Student: The site on this archaeal ribonuclease HII mixes an exposed strand edge with helices bearing both greasy and charged side chains. How does a minibinder satisfy such different chemistries at once?

Target: MGDLRSIAGLDDAGRGPVIGPMVVAGIKLREDRMGILKEMGVRDSKELSARSRERVAEDLRRHVDEYYVVKMPPEVIDRYVEMSARPGGLNFLEAKAMARVISRLKPDVAYVDASDVDCDRFCDWIKINLEPLKVELIGEHHADKKYPIVSGASILAKVVRDREVDKLRRVYGDFGSGYVTDPRTVNFLRNYYLKHGSFPPIARRSWKTLKHIMDEVEQGSP

Starting binder: MKPRTEWPKPPDESDPVYFEIASRFAASKDPEEKEALIKEFAAAKKAFAKLGLGDDDQVKPDPDD

Predicted structure:
Amino acid sequence: MGDLRSIAGLDDAGRGPVIGPMVVAGIKLREDRMGILKEMGVRDSKELSARSRERVAEDLRRHVDEYYVVKMPPEVIDRYVEMSARPGGLNFLEAKAMARVISRLKPDVAYVDASDVDCDRFCDWIKINLEPLKVELIGEHHADKKYPIVSGASILAKVVRDREVDKLRRVYGDFGSGYVTDPRTVNFLRNYYLKHGSFPPIARRSWKTLKHIMDEVEQGSP
Amino acid sequence: MKPRTEWPKPPDESDPVYFEIASRFAASKDPEEKEALIKEFAAAKKAFAKLGLGDDDQVKPDPDD
Repeated sequence: MGDLRSIAGLDDAGRGPVIGPMVVAGIKLREDRMGILKEMGVRDSKELSARSRERVAEDLRRHVDEYYVVKMPPEVIDRYVEMSARPGGLNFLEAKAMARVISRLKPDVAYVDASDVDCDRFCDWIKINLEPLKVELIGEHHADKKYPIVSGASILAKVVRDREVDKLRRVYGDFGSGYVTDPRTVNFLRNYYLKHGSFPPIARRSWKTLKHIMDEVEQGSP
Repeated sequence: MKPRTEWPKPPDESDPVYFEIASRFAASKDPEEKEALIKEFAAAKKAFAKLGLGDDDQVKPDPDD
């Protein structure tokens, strides 16, 4: 056991939507167990049906050595986006969440899908949040397409995020996907604001869409 | 609706401080300066912890339904 390395892969889901949490997931396997990912059919999560993603996520949870998931609600996201005039607050939050997952899993090597345009900055933000924990960190763009361990984390993150959004729909009604490109999402937010004078706590107030809706409604009211 | 198992603490005034130090760390090309910024980051965490603020965060499980 002491001579074998543990490998983790990490990815996020739900970074772009105006509704719901952002999710970071990590999975860990001993290096000699990595072959189970091929057996599960872990591959580009975007090529799998929703049902297949659910099945693969369940298999991952049962058979990987360890997994961990962090959910960041809109309130937390908004705070990080708005905490400084400096851009990159959302990317810093994501890096902090990835460090938190890595700190729980304590792998020898961690592969991360770098959502930030600047991979080196993203990795440095993870590194400083990890200190003093020593982990070999490998951050790459599109790591979920290159490394099966990251592909698996991507599937898990997406399944967890989609389940959280399903729960929200059961409470708030069918607001669609939670993306600003979905008319059901935009109409839900507009109607909610007209009725209540505020946005629901499941919406990200720091997104431009909400500010735009507020401006439109306030221009039409005394 | 049941509470989410999420970020263990609400955001507070320590978060902008960590962001500023981390941003200087990532922007630096001087290894000596980077090492000093790691120490500055750790010192900030310790100082805020004495005030009951910031990231005495423990990594928490987030089980799926």

Tutor: We can compare mutants with their parent, the best design so far. All the complexes are predicted, and every effect on binding is computed from them, never measured.

Student: Take the binder mutations R4H, P11V, F19R and A22L. Arg4 has no steady partner. Pro11 touches the target's Val76 and Arg79, Phe19 nestles among its Met83, Phe92 and Trp125, and Ala22 meets the last two.

Tutor: The predicted loss is large, and the model cannot place this mutant reliably. Putting a charge into Phe19's greasy niche is a plausible cause, though four residues change together.

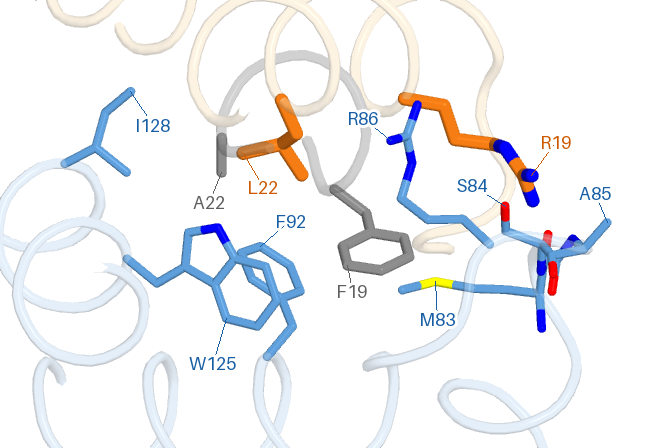
F19R and A22L, laid onto the parent's pose near the target's Met83, Phe92 and Trp125, with old side chains gray, new ones orange and target residues blue. Only one of the repeated predictions is pictured each time, with dashes for its possible hydrogen bonds; the text counts only contacts that most of the models share.

Student: What about P8A and V59D? Pro8 rests on the target's Arg100, which Val59 only grazes.

Tutor: The predicted effect is positive, and this becomes the parent. The pose shifts: Ala8 touches the target's Met72 and takes over from binder Trp7 in backbone pairing with Lys71, while binder Arg4 pairs with Val69. Asp59 makes little contact. Alanine has the backbone NH that proline lacks, which may favor this pairing.

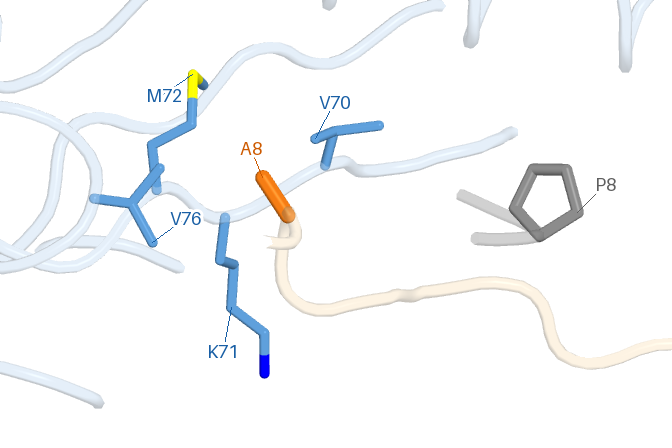
P8A by the target's Lys71 and Met72, with the old binder laid onto the new pose.

Student: And R4K, A8V, D12P and D59T? Arg4 forms a salt bridge with the target's Glu66, Ala8 pairs with its Lys71, and both aspartates are largely free.

Tutor: This mutant is predicted to bind more weakly. Lys4 drops the bridge, Val8 adds the target's Val76, Pro12 stays free, and Thr59 hydrogen-bonds to its Arg100, against which binder Glu6 stops packing. The contacts single out no cause.

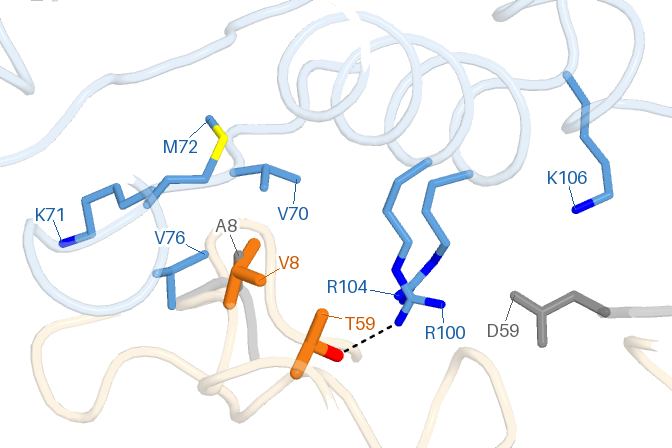
A8V and D59T near the target's Met72, Val76 and Arg100.

Student: E6L, K9R, Y18F and F41M? Glu6 bonds to the target's Tyr68 and Arg100, and Lys9 skims its Val76. Tyr18 touches its Phe92, and Phe41 its Ile128 and Asn129.

Tutor: The set is predicted to be neutral, so the parent stays. Leu6 loses the side-chain bonds but keeps its backbone pairing, which may matter more. Arg9 nears the target's like-charged Lys96, Phe18 loosens its contact, and Met41 retains Ile128.

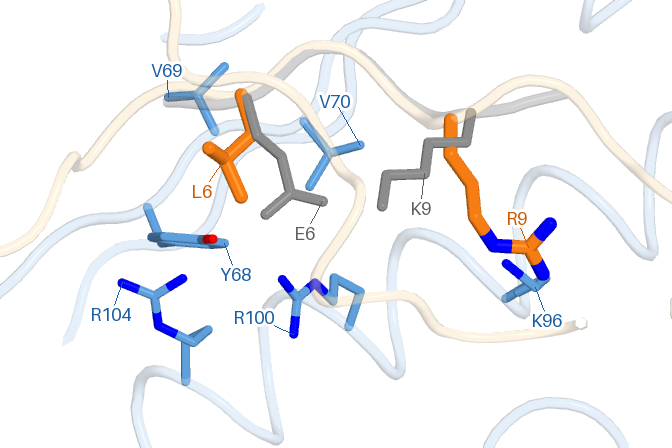
E6L and K9R near the target's Tyr68, Lys96 and Arg100.

Student: A8R, F19L, E20K and F41H? Ala8 touches the target's Met72, Phe19 fills its niche, Glu20 pairs with the target's Arg86, and Phe41 lies on its Ile128.

Tutor: The model sees no clear change. Arg8 keeps the backbone bond, Lys20 loses the salt bridge, and His41 hydrogen-bonds to the backbone of the target's Ile128. Leu19 still reaches Met83, Phe92 and Trp125, perhaps preserving the essential hydrophobic contact.

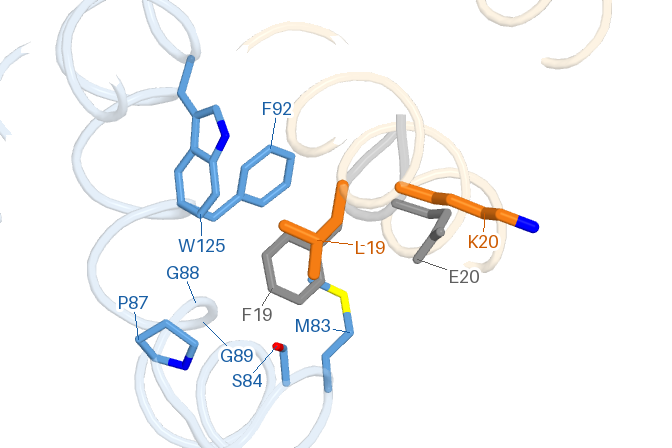
F19L and E20K near the target's Met83, Phe92 and Trp125.

Student: R4K, S23N, A42L and D59V? Arg4 bridges to the target's Glu66, Ser23 touches its Arg86, Ala42 has no partner, and Asp59 brushes its Arg104.

Tutor: Here is a predicted gain, and all four carry forward into a new parent. Asn23 now lies against the target's Trp125 and Leu42 against its Glu131. Lys4 gives up the bridge, and Val59 stays peripheral. Extra packing from both binder helices may explain the gain, but no mutation is isolated.

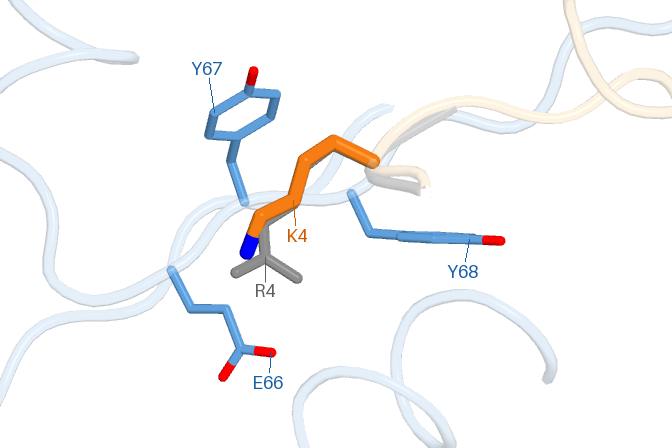
R4K beside the target's Glu66, Tyr67 and Tyr68.

Student: D15G, F19I, I21H and K34M? Asp15 and Lys34 form salt bridges with the target's Lys96 and Asp124. Phe19 sits in its niche, and Ile21 grazes the target's Ile128.

Tutor: They are predicted to be deleterious. Both bridges vanish, Ile19 misses the target's Trp125, which leucine reached, and His21 remains marginal. Any of those losses could contribute, as could glycine's poor fit in a helix.

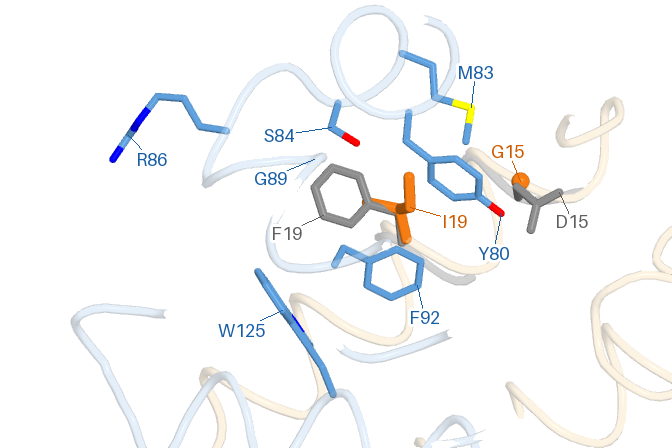
F19I and D15G near the target's Tyr80, Met83, Phe92 and Trp125.

Student: F25H and L42F? Phe25 lies on the target's Asp124 and Ile128, and Leu42 on its Glu131.

Tutor: By the model, this mutant is less likely to bind. His25 keeps the same partners and Phe42 adds the target's Pro132, so lost contacts are not the explanation. Histidine may be too polar against Ile128, or phenylalanine too bulky at 42.

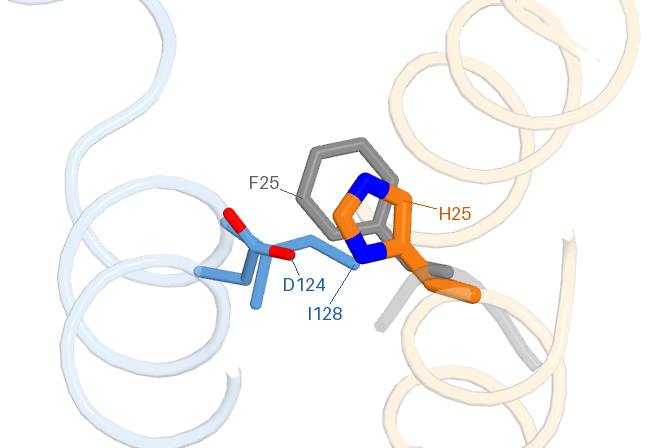
F25H against the target's Asp124 and Ile128.

Student: K4R and P10W? Lys4 touches the target's Tyr67, and Pro10 its Val76 and Arg79.

Tutor: The predicted effect is negative. Arg4 keeps the same contacts. Trp10 reaches the target's Val70, Leu93 and Ala97, but binder Pro11 loses Arg79 and Tyr80. The large ring probably displaces the loop.

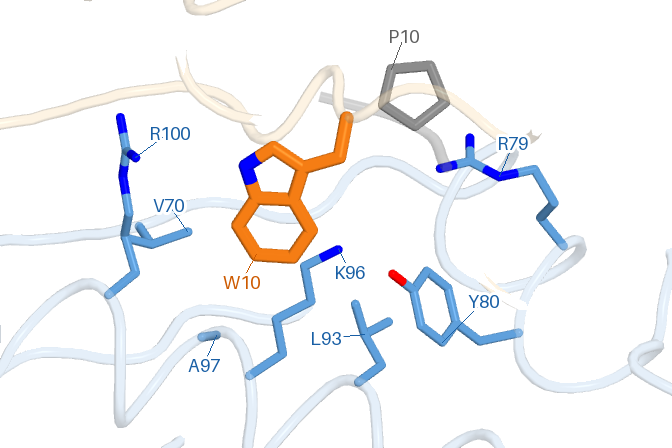
P10W near the target's Val70, Leu93 and Ala97, with the old binder laid onto the new pose.

Student: W7Y and K34R? Trp7 covers the target's Pro21, Lys71, Pro73 and Glu164, and Lys34 pairs with its Asp124.

Tutor: Predicted binding is about the same, so the parent stays. Tyr7 keeps Lys71 and Pro73, and Arg34 keeps the bridge. Preserving the ring and the charge seems sufficient.

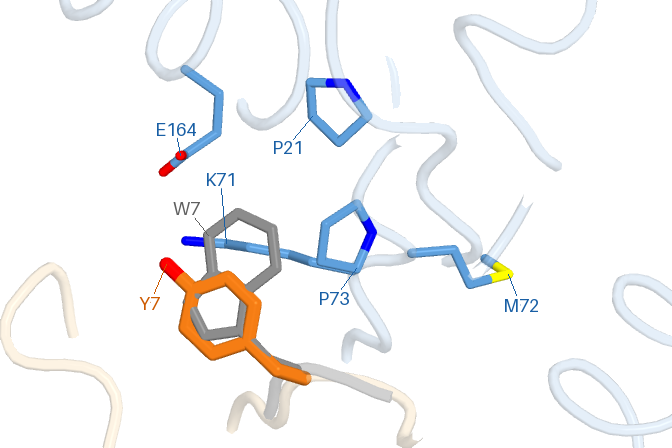
W7Y beside the target's Pro21, Lys71 and Pro73.

Student: T5V, K9Y, L42A and D64E? Thr5 touches the target's Val69, Lys9 skims its Val76, Leu42 meets its Glu131, and Asp64 pairs with its Lys167.

Tutor: This mutant is predicted to bind much more weakly. Val5 adds the target's Lys71, Tyr9 finds its Pro73, and Glu64 keeps the bridge. Ala42 loses its contact, and binder Glu6 no longer packs against Val70 or Arg100. Those losses may contribute, but hardly explain so large a drop.

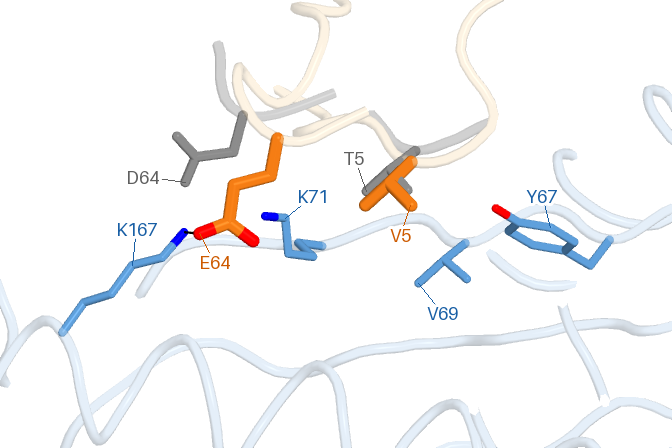
T5V and D64E near the target's Val69, Lys71 and Lys167.

Student: A8Q, P11V, Y18H and D64A? Ala8 pairs with the target's Lys71, Pro11 rests on its Arg79 and Tyr80, Tyr18 now only brushes its Phe92, and Asp64 bridges to its Lys167.

Tutor: The predicted effect is neutral. Gln8 keeps the pairing, Val11 covers similar ground, and His18 stays marginal. Ala64 loses the bridge but also removes a charge near the target's Glu164, so those effects may cancel.

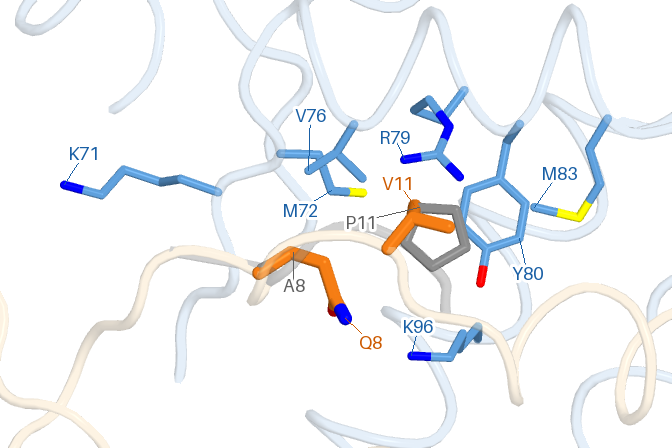
A8Q and P11V near the target's Lys71, Arg79 and Tyr80.

Student: F25Y, A26S, F41Y and D62G? Both phenylalanines touch the target's Ile128, Ala26 touches its Arg121, and Asp62 pairs with its Lys71, close to its Glu164.

Tutor: Neither gain nor loss is predicted. Both tyrosines keep Ile128, Ser26 hydrogen-bonds to the target's Trp125, and Gly62 sheds both attraction and repulsion. The retained rings probably preserve the packing.

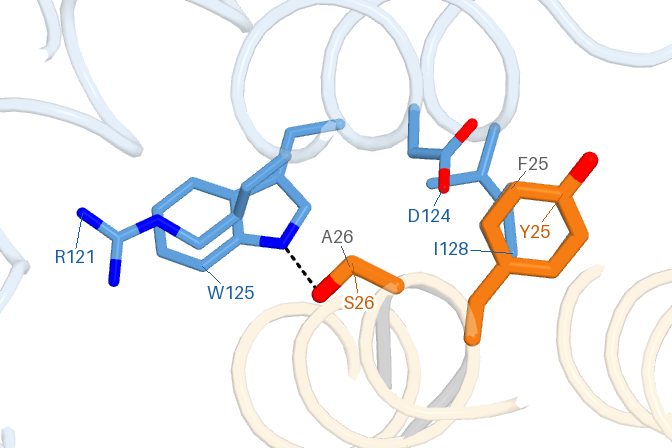
A26S and F25Y near the target's Arg121, Trp125 and Ile128.

Student: K2R, P10E, F19H and L42F? Lys2 grazes the target's Arg104, Pro10 touches its Val76 and Arg79, Phe19 occupies its niche, and Leu42 meets its Glu131.

Tutor: The predicted effect is strongly negative, despite new salt bridges from Arg2 to the target's Glu66 and from Glu10 to its Arg79. Phe42 keeps Glu131, but Glu10 loses Val76, and His19 loses Met83 and Trp125. As with arginine, a polar residue at 19 is a likely contributor.

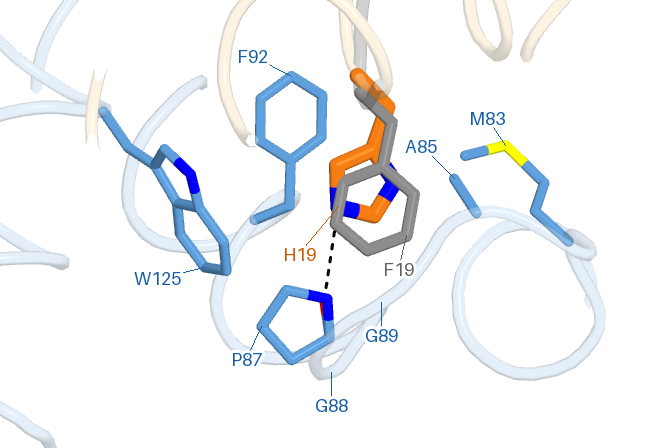
F19H among the target's Met83, Phe92 and Trp125.

Student: K2R with P16A? Lys2 again grazes the target's Arg104, and Pro16 rests on its Met83.

Tutor: This pair is predicted to be neutral. Arg2 bridges to the target's Glu66 but approaches its like-charged Arg104, while Ala16 nearly loses Met83. K2R therefore seems unlikely to explain the previous drop.

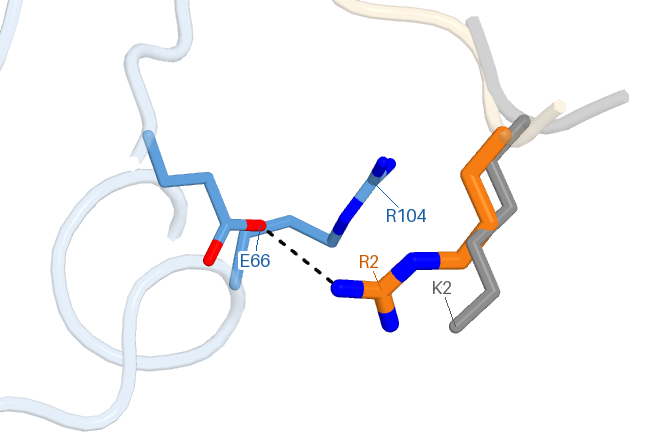
K2R near the target's Glu66 and Arg104.

Student: W7Q and F41N? Trp7 spans the target's Pro21, Lys71, Pro73 and Glu164, and Phe41 its Ile128 and Asn129.

Tutor: There is a predicted loss. Gln7 keeps only Pro73 and Asn41 only Ile128, and binder Leu42 slips off Glu131. Small amides probably cover these surfaces less well, though either mutation could be responsible.

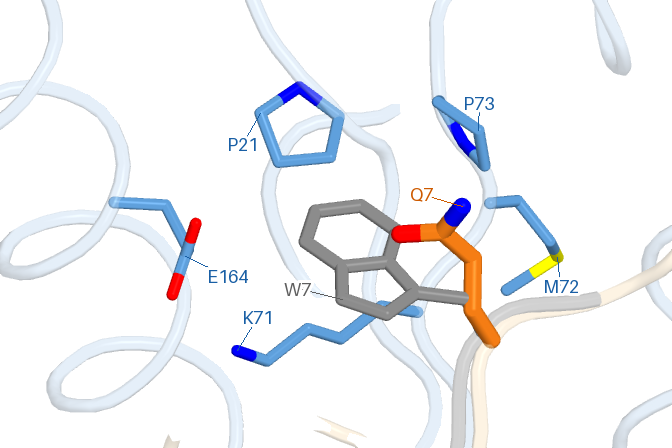
W7Q beside the target's Pro21, Lys71 and Pro73.

Student: Which design is best overall, and what does this target want?

Tutor: The parent carrying R4K, P8A, S23N and A42L, with position 59 back at valine, is predicted to bind far more tightly than the start.

Final binder: MKPKTEWAKPPDESDPVYFEIANRFAASKDPEEKEALIKEFLAAKKAFAKLGLGDDDQVKPDPDD

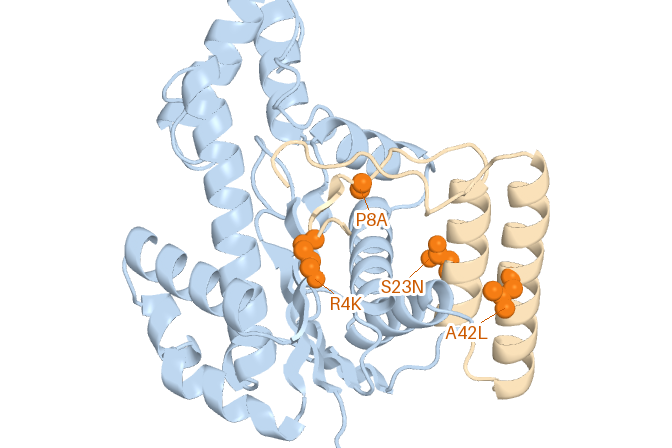
The final complex, with the target pale blue, the binder pale orange and side chains differing from the start as orange spheres.

Tutor: The predictions favor backbone pairing of binder residues 4 to 8 with the target's Val69 and Lys71, with an aromatic ring at 7 and no proline at 8. They favor phenylalanine at 19, with leucine tolerated, against the target's Met83, Phe92 and Trp125. Around its Ile128 and Glu131, they favor phenylalanine or tyrosine at 25, a sizeable side chain at 41 and leucine at 42. Asp15 and a positive residue at 34 look worth keeping, whereas the tail's salt bridges seem dispensable.

They disfavor polar or charged residues at 19, tryptophan or glutamate in place of Pro10, and trading away hydrophobic packing for exposed salt bridges. Since every mutant combines mutations, these preferences remain inferences.